Researcher: The target is the ribosomal protein S18 acetylase RimI-like enzyme from Actinomycetospora: MTGPTITLHDARPDAEPGLGALRGYVGDVIGRMNGRPATDEEIDAFVAESPHGGLVPPEGVFVLALGAEDTVLGCAGLRFVGPGVPDDAAEIKRMWTAPAARGLGVGKALLDDLLRRAREAGRARVVLDTRADLVEARTLYERAGFVEVEPYNANPYAQVWYALDLR

The starting antibody Fv, numbered sequentially along each chain, is: VH: QVQLVQSGAEVKKPGSSVKVSCKASGYSFTSGGPHWVRQAPGQGLEWIGVIYPDAGTTAYNQKFKGRATITADKSTSTAYMELSSLRSEDTAVYYCARIDYRYKGGQHALTVWGQGTLVTVSS VL: QIQLTQSPSSLSASVGDRVTITCSASSSFGVFYWYQQKPGKAPKAWIYKTSNLQSGVPSRFSGSGSGTDYTLTISSLQPEDFATYYCQQATEDTSTFGGGTKVEIK

Computed backbone of the complex, before any changes:
Amino acid sequence: MTGPTITLHDARPDAEPGLGALRGYVGDVIGRMNGRPATDEEIDAFVAESPHGGLVPPEGVFVLALGAEDTVLGCAGLRFVGPGVPDDAAEIKRMWTAPAARGLGVGKALLDDLLRRAREAGRARVVLDTRADLVEARTLYERAGFVEVEPYNANPYAQVWYALDLR
Amino acid sequence: QVQLVQSGAEVKKPGSSVKVSCKASGYSFTSGGPHWVRQAPGQGLEWIGVIYPDAGTTAYNQKFKGRATITADKSTSTAYMELSSLRSEDTAVYYCARIDYRYKGGQHALTVWGQGTLVTVSS
Amino acid sequence: QIQLTQSPSSLSASVGDRVTITCSASSSFGVFYWYQQKPGKAPKAWIYKTSNLQSGVPSRFSGSGSGTDYTLTISSLQPEDFATYYCQQATEDTSTFGGGTKVEIK
């Protein structure tokens, strides 16, 4: 008997199981920045600076992708307000796929869900920032119609900025 | 060729406001910044905030939230920083500066600086 | 908000000396930069992302660090290195500068 490969679930980024996914995302970002595995202290400090990052209702949403036995496969968030978020846009934050879940369509499932939510909220566009070396994520965004834009925030971890016009 | 040119020095009374301008030339104004940084006499650098004119987005140092307002006019390639409820400790040189985004993935340091604007707050 | 403490606040050294300036953050969070400022002039970007030299910065300069502790080192001090050096830490939303270290040549 086969059930759904991937199920999507609203969660809080500042409590389990969402916090575990958020820590996975943060570890990858810091690790790529520093060229070595992130330490727990570095991850703790990042999370403590912005525990939910505006990714809780009504300001935003945080979504987990779950597999068999509720294994966390990935996460992504969408926020409507926050530092540097334009009034007419929604911003994707914390897009992450666990290493073991790569190639299962997790990123696409999360992205499609967040774009649907942005349209339902009446937003004119969706914006995000990412790292240049995240080639698979960038390919995913570009296939969805995102185009590279000028920086809209001062995020020091970001190297590339994207937008998708929903109109 | 890339330049940030700031408005001239100002003398202000406590409780008033100041608005410093920063005109960009030699690059696309919409490609990022500027940031605003101040330096009190004999003191270090203090980041105030940033604007990205095309996106209309801003971020502020928490110390200045409620007093600082950063805006931009894309038609004149000019950014502004207004500081309200001035106090004597706001006496400083105010700089605008920007990140040179032409080197994607490499640099996020403030590589282009204006000449600075001295704001003196005295009774 | 992250606070940065630079040490020392000032130092005097001879030409040829090895000079080390430290920057300690109140949190192990953010990305680190260094700036050089000479009297009467705007700061210049010097080192980005902890250890990368800006174009035109002499190879006698180096940066290192991780977590909360970062350093700028001048392997053999030259007369033109007389300046004040600032560290900066940036996060997704904000930025903070250190108090500066003034380097004077004996």
């Amino acid at each position: 008997m086969t059930g759904p490969t991937i199920t999507l679930h609203d969660a809080r980024p500042d409590a389990e199981p969402g916090l575990g996914a958020l820590r996975g995302y943060v570890g990858d970002v810091i690790g790529r920045m520093n060229g070595r595995p992130a330490t727990d202290e570095e991850i703790d400090a990042f999370v403590a600076e912005s525990p939910h990052g505006g990714l809780v209702p009504p300001e935003g949403v945080f979504v987990l992708a779950l597999g068999a036995e509720d294994t966390v496969l990935g996460c992504a968030g969408l926020r409507f307000v926050g530092p540097g978020v334009p009034d007419d846009a929604a911003e994707i934050k914390r897009m992450w796929t666990a290493p073991a879940a790569r190639g299962l369509g997790v990123g696409k499932a999360l992205l499609d869900d967040l774009l649907r939510r942005a349209r339902e909220a009446g937003r004119a566009r969706v914006v995000l920032d990412t790292r240049a070396d995240l080639v698979e994520a960038r390919t995913l965004y570009e296939r969805a119609g995102f185009v590279e834009v000028e920086p809209y925030n001062a995020n020091p971890y970001a190297q590339v900025w994207y937008a998708l016009d929903l109109r | 060729q890339v330049q940030l040119v700031q408005s001239g020095a100002e003398v202000k009374k406590p409780g008033s406001s100041v608005k410093v301008s920063c005109k960009a030339s030699g690059y696309s104004f919409t490609s990022g910044g500027p940031h605003w940084v101040r330096q009190a006499p004999g003191q270090g650098l203090e980041w105030i905030g940033v604007i990205y004119p095309d996106a209309g987005t801003t971020a502020y140092n928490q110390k200045f939230k409620g007093r600082a307002t950063i805006t931009a006019d894309k038609s004149t390639s000019t950014a502004y920083m207004e500081l309200s409820s001035l106090r004597s400790e706001d006496t400083a040189v105010y700089y605008c500066a920007r990140i040179d985004y032409r080197y994607k993935g490499g640099q996020h340091a403030l590589t282009v600086w204006g000449q600075g604007t001295l704001v003196t707050v005295s009774s | 908000q992250i606070q940065l403490t630079q040490s020392p606040s000032s130092l005097s050294a001879s030409v040829g000396d090895r000079v080390t300036i430290t920057c300690s953050a109140s949190s192990s969070f953010g990305v680190f930069y260094w700036y050089q400022q000479k009297p009467g002039k705007a700061p210049k970007a010097w080192i980005y992302k902890t250890s990368n030299l800006q174009s035109g910065v002499p190879s006698r300069f180096s940066g290192s660090g991780s977590g909360t502790d970062y350093t700028l080192t001048i392997s053999s001090l030259q007369p033109e290195d007389f300046a004040t050096y600032y560290c900066q830490q940036a996060t997704e939303d904000t930025s903070t500068f250190g108090g500066g270290t003034k380097v004077e040549i004996k």

Modeller: All structures and binding effects here are computed estimates that would need confirming by experiment.

Researcher: The first trial puts serine in place of heavy Ala55 and arginine in place of heavy Lys104, which graze target Pro86 and Glu148 respectively. Is predicted binding better, or not?

Modeller: Not better; about the same, so the start remains the parent. Arg104 forms a salt bridge with target Glu148, but heavy Asp54 now sits near target Asp87, and their repulsion may offset it.

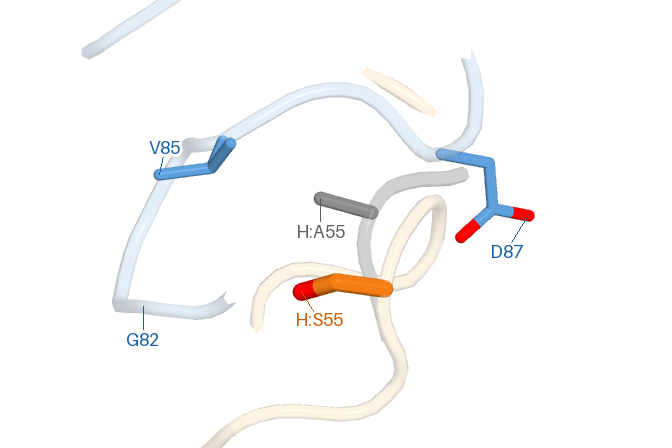
Serine (orange) in place of heavy Ala55 (gray), with target Gly82, Val85 and Asp87 (blue). These views use one predicted model apiece and draw its polar contacts as dashes; some don't hold up in repeat predictions, and the text doesn't count them.

Researcher: Could serine in place of heavy Tyr52, with histidine in place of heavy Lys104, weaken the interaction? The tyrosine rests against target Asn153.

Modeller: Yes, the prediction is far weaker. No reliable pose emerges, so losing the ring is only a plausible cause.

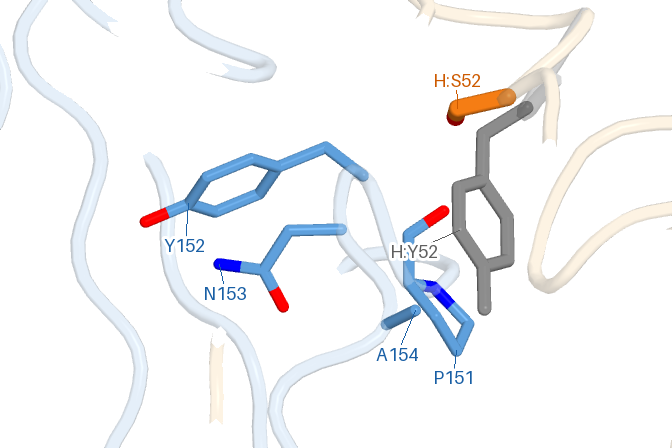
Serine in place of heavy Tyr52, overlaid on the parent's pose beside target Pro151 to Ala154.

Researcher: With histidine in place of heavy Tyr52 and methionine in place of light Val31, which touches target Pro156 and Tyr157, would binding suffer?

Modeller: Yes, predicted binding suffers greatly, and the antibody's placement is uncertain. A smaller, more polar ring or the longer methionine could each spoil the fit.

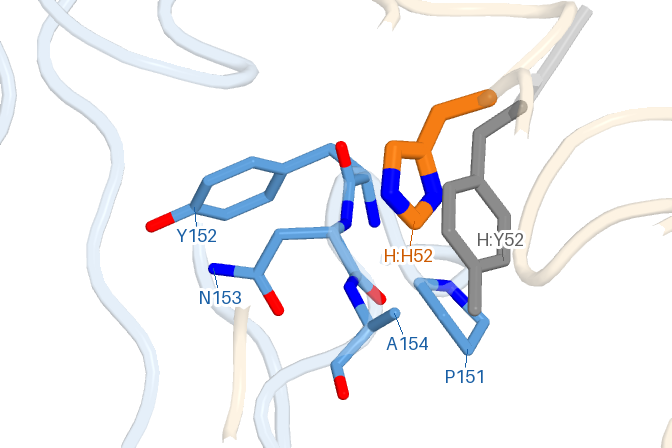
Histidine in place of heavy Tyr52, overlaid on the parent's pose beside target Pro151 to Ala154.

Researcher: Light Glu92 forms salt bridges with target Lys93 and Arg94 and touches Tyr157. What is the expected effect of arginine in place of both it and heavy Tyr52?

Modeller: It is expected to diminish binding sharply. There is no dependable pose, but a positive charge facing two others would probably be repelled.

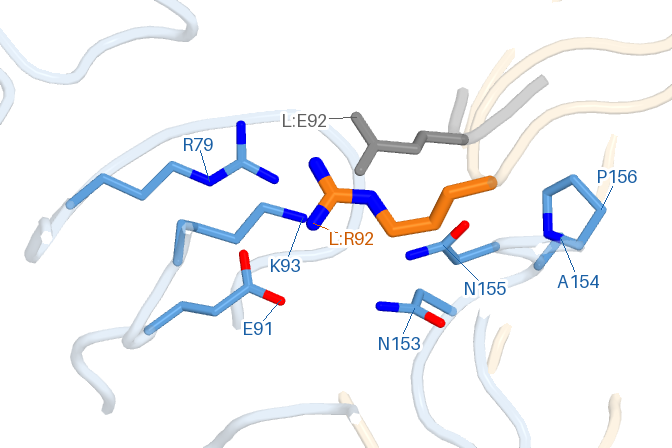
Arginine in place of light Glu92, overlaid on the parent's pose near target Arg79, Glu91 and Lys93.

Researcher: Take phenylalanine in place of heavy Tyr52 and serine in place of heavy Thr57, which skims target Gly84 and Val85. Is predicted binding better, or not?

Modeller: Better, yes, and this becomes the parent. Phe52 lies along target Pro151 to Ala154, while Ser57 meets target Gly84 and Pro86 and hydrogen-bonds to the Tyr152 backbone. Heavy Ala59 also reaches target Pro83. The smaller side chains may let CDR-H2 settle closer, though neither can be credited alone.

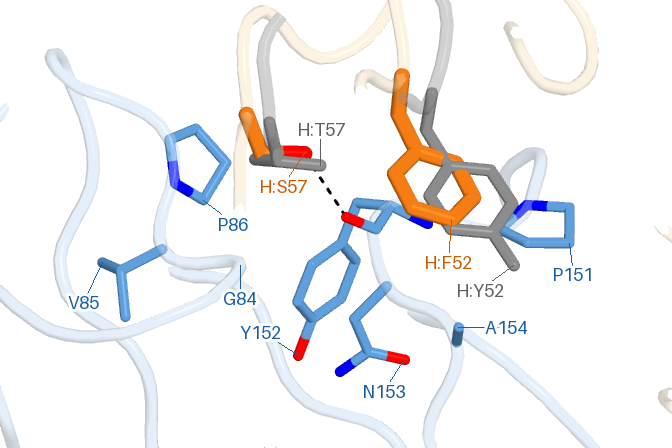
Phenylalanine and serine in place of heavy Tyr52 and Thr57, with target Gly84 to Pro86 and Pro151 to Ala154.

Researcher: Heavy Ala55 now contacts target Arg125 and Tyr152; heavy His108 touches target Pro156 and hydrogen-bonds to the Ala158 backbone. Could valine in place of Ala55 and glutamine in place of His108 weaken the interaction?

Modeller: Unlikely; it is predicted to stay similar, and the parent stays. Val55 rests against target Pro86 and Arg125, while Gln108 makes no lasting contact, suggesting the histidine's contacts are dispensable.

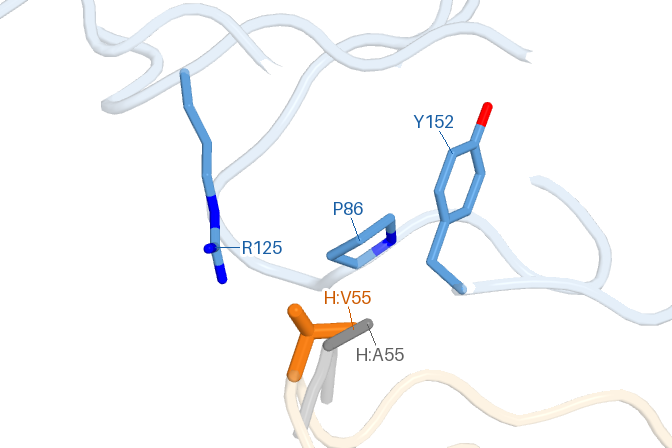
Valine in place of heavy Ala55, with target Pro86, Arg125 and Tyr152.

Researcher: With phenylalanine in place of heavy His108 and asparagine in place of light Glu92, would binding suffer? Besides its salt bridges, that glutamate now touches target Phe46 and Asn155.

Modeller: Yes, modelled binding suffers badly. The pose shifts, and Phe108 finds no stable partner. Asn92 hydrogen-bonds to target Lys93 and Asn155, but a neutral amide probably cannot replace the charge pairing.

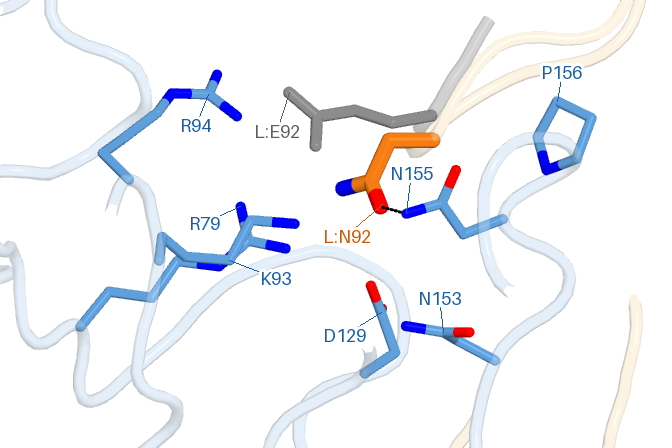
Asparagine in place of light Glu92, with target Lys93, Arg94 and Asn155.

Researcher: What should I expect from asparagine in place of heavy Phe52 and tyrosine in place of light Ser28, which brushes target Glu41, Glu42 and Ala45?

Modeller: Expect greatly diminished binding. Without a trustworthy pose, I can only suspect the loss of the ring along target Pro151 to Ala154.

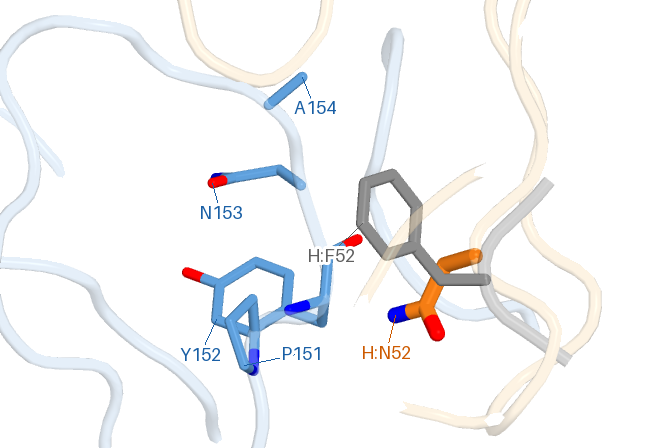
Asparagine in place of heavy Phe52, overlaid on the parent's pose beside target Pro151 to Ala154.

Researcher: Pair that same heavy substitution with aspartate in place of the salt-bridging light Glu92. Is predicted binding better, or not?

Modeller: It's far worse, again with no settled pose. Aspartate keeps the charge but has less reach, so both substitutions could contribute.

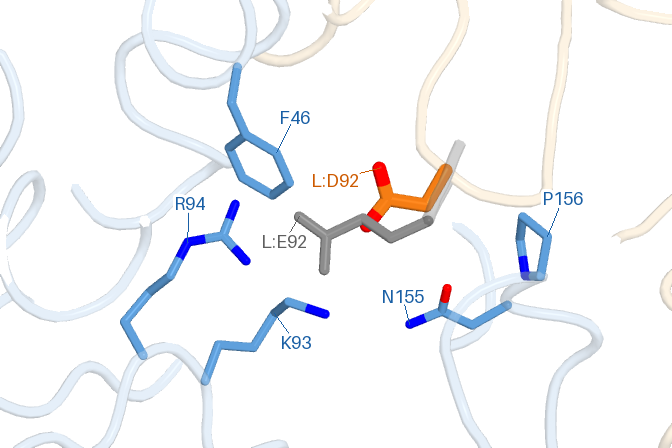
Aspartate in place of light Glu92, with target Phe46, Lys93 and Arg94.

Researcher: Light Asp93 forms a salt bridge with target Arg79 and touches Pro83. Could tyrosine in its place, with lysine in place of light Glu92, weaken the interaction?

Modeller: Yes, it is predicted to weaken severely. Lys92 pairs with target Glu91 and Asp129, and Tyr93 hydrogen-bonds to target Arg79 and Glu91. These contacts apparently cannot repay the lost bridges to the target's basic patch.

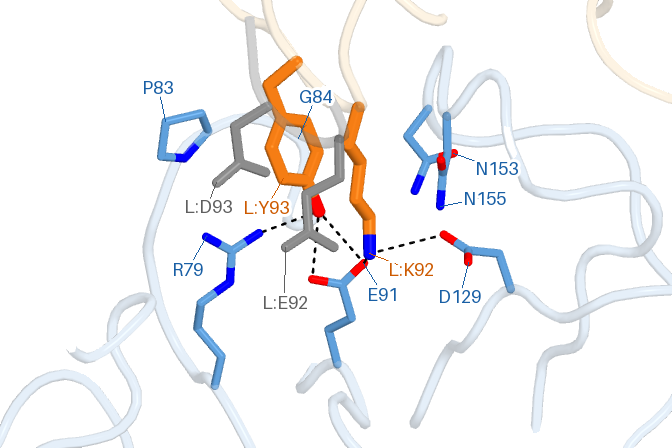
Lysine and tyrosine in place of light Glu92 and Asp93, with target Arg79, Glu91 and Asp129.

Researcher: Would binding suffer with threonine in place of heavy Ser31, which touches target Glu150, and proline in place of heavy Phe52?

Modeller: Yes, computed binding falls steeply. Neither new residue keeps a stable contact, and heavy Ser57 loses its packing against target Gly84 and Pro86. Proline removes the aromatic ring and may also distort CDR-H2.

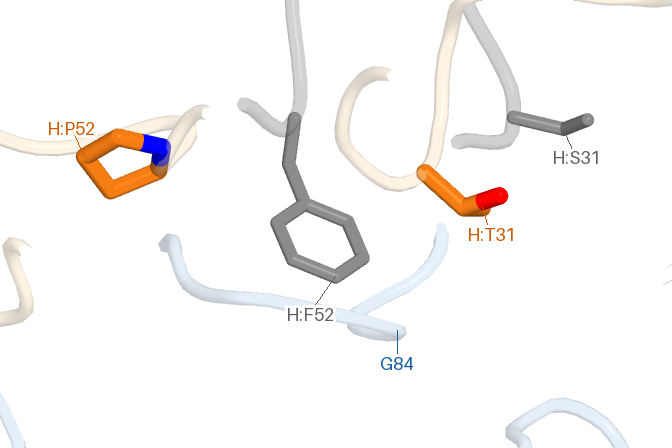
Threonine and proline in place of heavy Ser31 and Phe52, with target Gly84.

Researcher: What is the expected effect of tyrosine in place of both heavy Phe52 and heavy Asp54? The aspartate has no consistent target contact.

Modeller: It is expected to enhance binding, and this becomes the parent. Tyr52 keeps the phenylalanine's contacts, Tyr54 lies against target Val149 and Glu150, and heavy Thr30 gains a hydrogen bond to that glutamate. The added aromatic surface plausibly helps, though the trial doesn't isolate it.

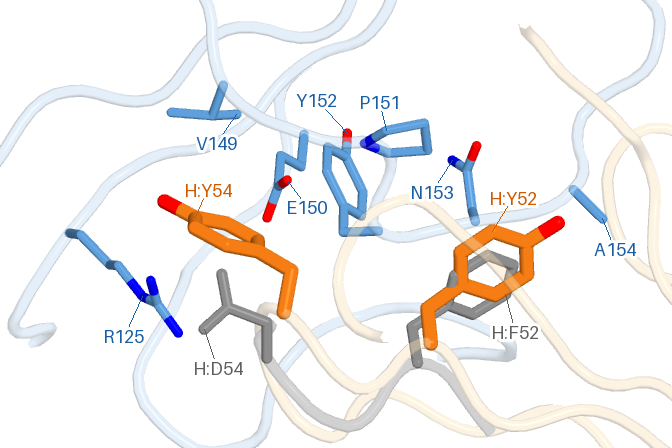
Tyrosines in place of heavy Phe52 and Asp54, with target Arg125 and Val149 to Ala154.

Researcher: Take glycine in place of heavy Ala55, now against target Pro86, and tyrosine in place of light Asp93, the partner of target Arg79. Is predicted binding better, or not?

Modeller: It's much worse. Tyr93 meets target Glu49, Ser50 and Pro83, the pose moves, and heavy Tyr52 loses target Pro151 and Tyr152. The missing salt bridge or glycine's flexibility could be responsible.

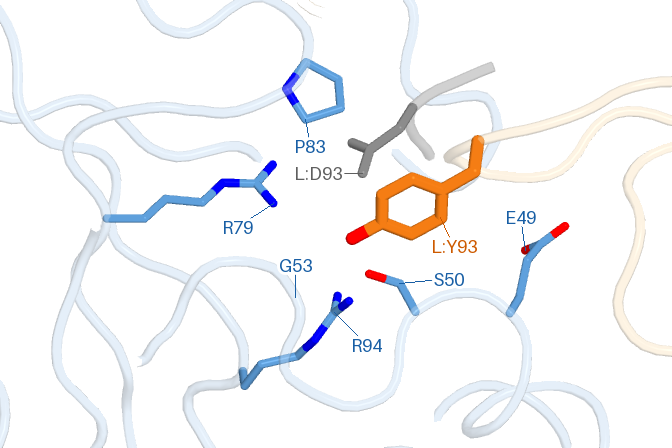
Tyrosine in place of light Asp93, with target Glu49, Ser50, Arg79 and Pro83.

Researcher: Could phenylalanine in place of heavy Tyr52, with glutamate in place of heavy Gly105, weaken the interaction? The glycine only grazes target Gln159.

Modeller: Unlikely; it is predicted to strengthen, making this the parent. Phe52 covers the same target stretch, Glu105 still only grazes Gln159, and heavy His108 loses its hold on target Pro156 and Ala158. The contacts don't explain this gain.

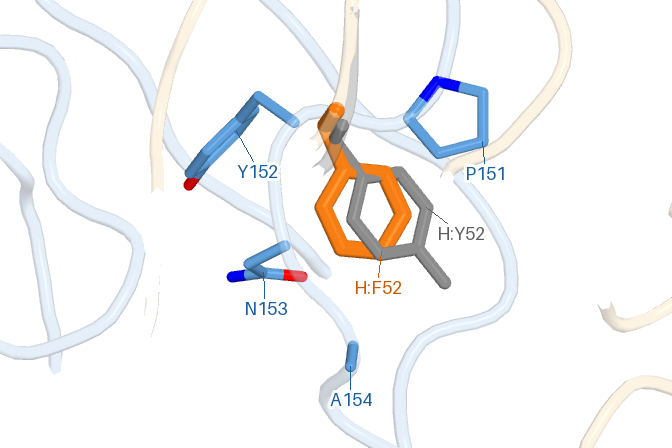
Phenylalanine in place of heavy Tyr52, with target Pro151 to Ala154.

Researcher: Would binding suffer with methionine in place of heavy Val50, which just reaches target Ala154, and aspartate in place of the salt-bridging light Glu92?

Modeller: Yes, predicted binding suffers greatly. Met50 sits against Ala154, and Asp92 keeps target Asn155 but loses the bridges to Lys93 and Arg94. Being one carbon shorter probably matters, although methionine may share the blame.

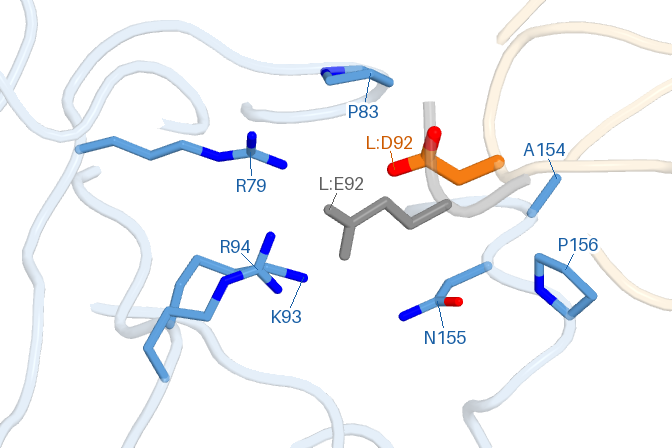
Aspartate in place of light Glu92, with target Lys93, Arg94 and Asn155.

Researcher: Heavy Ser31 now skims target Glu150 and Pro151, and light Thr91 skims target Glu49, Ala154 and Pro156. What should I expect from isoleucine in place of Ser31 and arginine in place of Thr91?

Modeller: Expect much weaker binding. Ile31 stays marginal and Arg91 gains a salt bridge with target Glu49, so the contacts leave the loss unexplained.

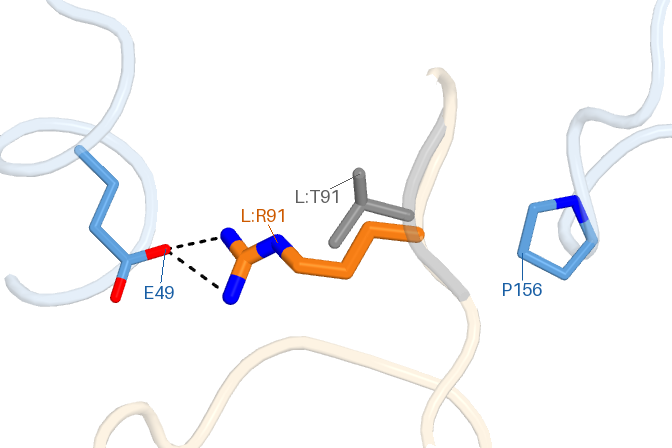
Arginine in place of light Thr91, with target Glu49 and Pro156.

Researcher: Which design ranks highest overall?

Modeller: The last parent, with heavy Phe52, Tyr54, Ser57 and Glu105. It is predicted to bind far better than the start, with a confidently modelled interface: VH: QVQLVQSGAEVKKPGSSVKVSCKASGYSFTSGGPHWVRQAPGQGLEWIGVIFPYAGSTAYNQKFKGRATITADKSTSTAYMELSSLRSEDTAVYYCARIDYRYKEGQHALTVWGQGTLVTVSS VL: QIQLTQSPSSLSASVGDRVTITCSASSSFGVFYWYQQKPGKAPKAWIYKTSNLQSGVPSRFSGSGSGTDYTLTISSLQPEDFATYYCQQATEDTSTFGGGTKVEIK

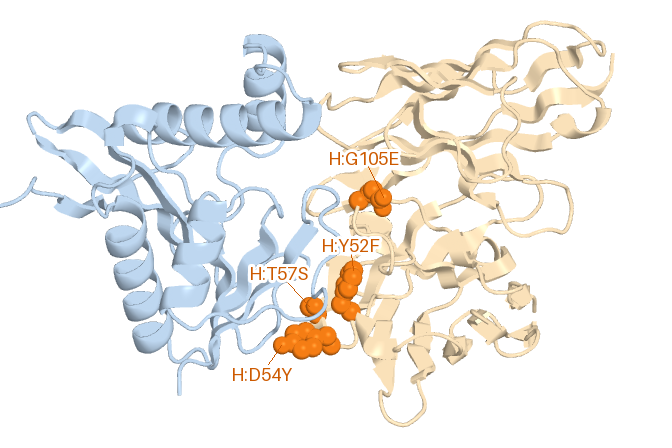
The final complex, with the target pale blue, the binder pale orange and side chains differing from the start as orange spheres.

Researcher: What does this target want from a binder?

Modeller: The predictions favor phenylalanine or tyrosine at heavy 52, lying along target Pro151 to Ala154. Beside it, they favor tyrosine at heavy 54 against target Val149 and Glu150, and a small hydrogen-bonding serine at heavy 57. Heavy Glu105 accompanies a gain without a clear role.

On the light chain, they favor acids facing the basic patch: glutamate at 92, long enough to reach target Lys93 and Arg94, and aspartate at 93 for target Arg79. Light Phe29, Val31 and Ala90 supply nonpolar packing around target Phe46, Pro156 and Tyr157.

They disfavor serine, asparagine, histidine, arginine or proline at heavy 52, shortening, neutralizing or reversing the acid at light 92, and tyrosine at light 93. A new salt bridge elsewhere is no guarantee of improvement. Because every trial pairs substitutions, these preferences remain inferences, firmest at heavy 52 and light 92.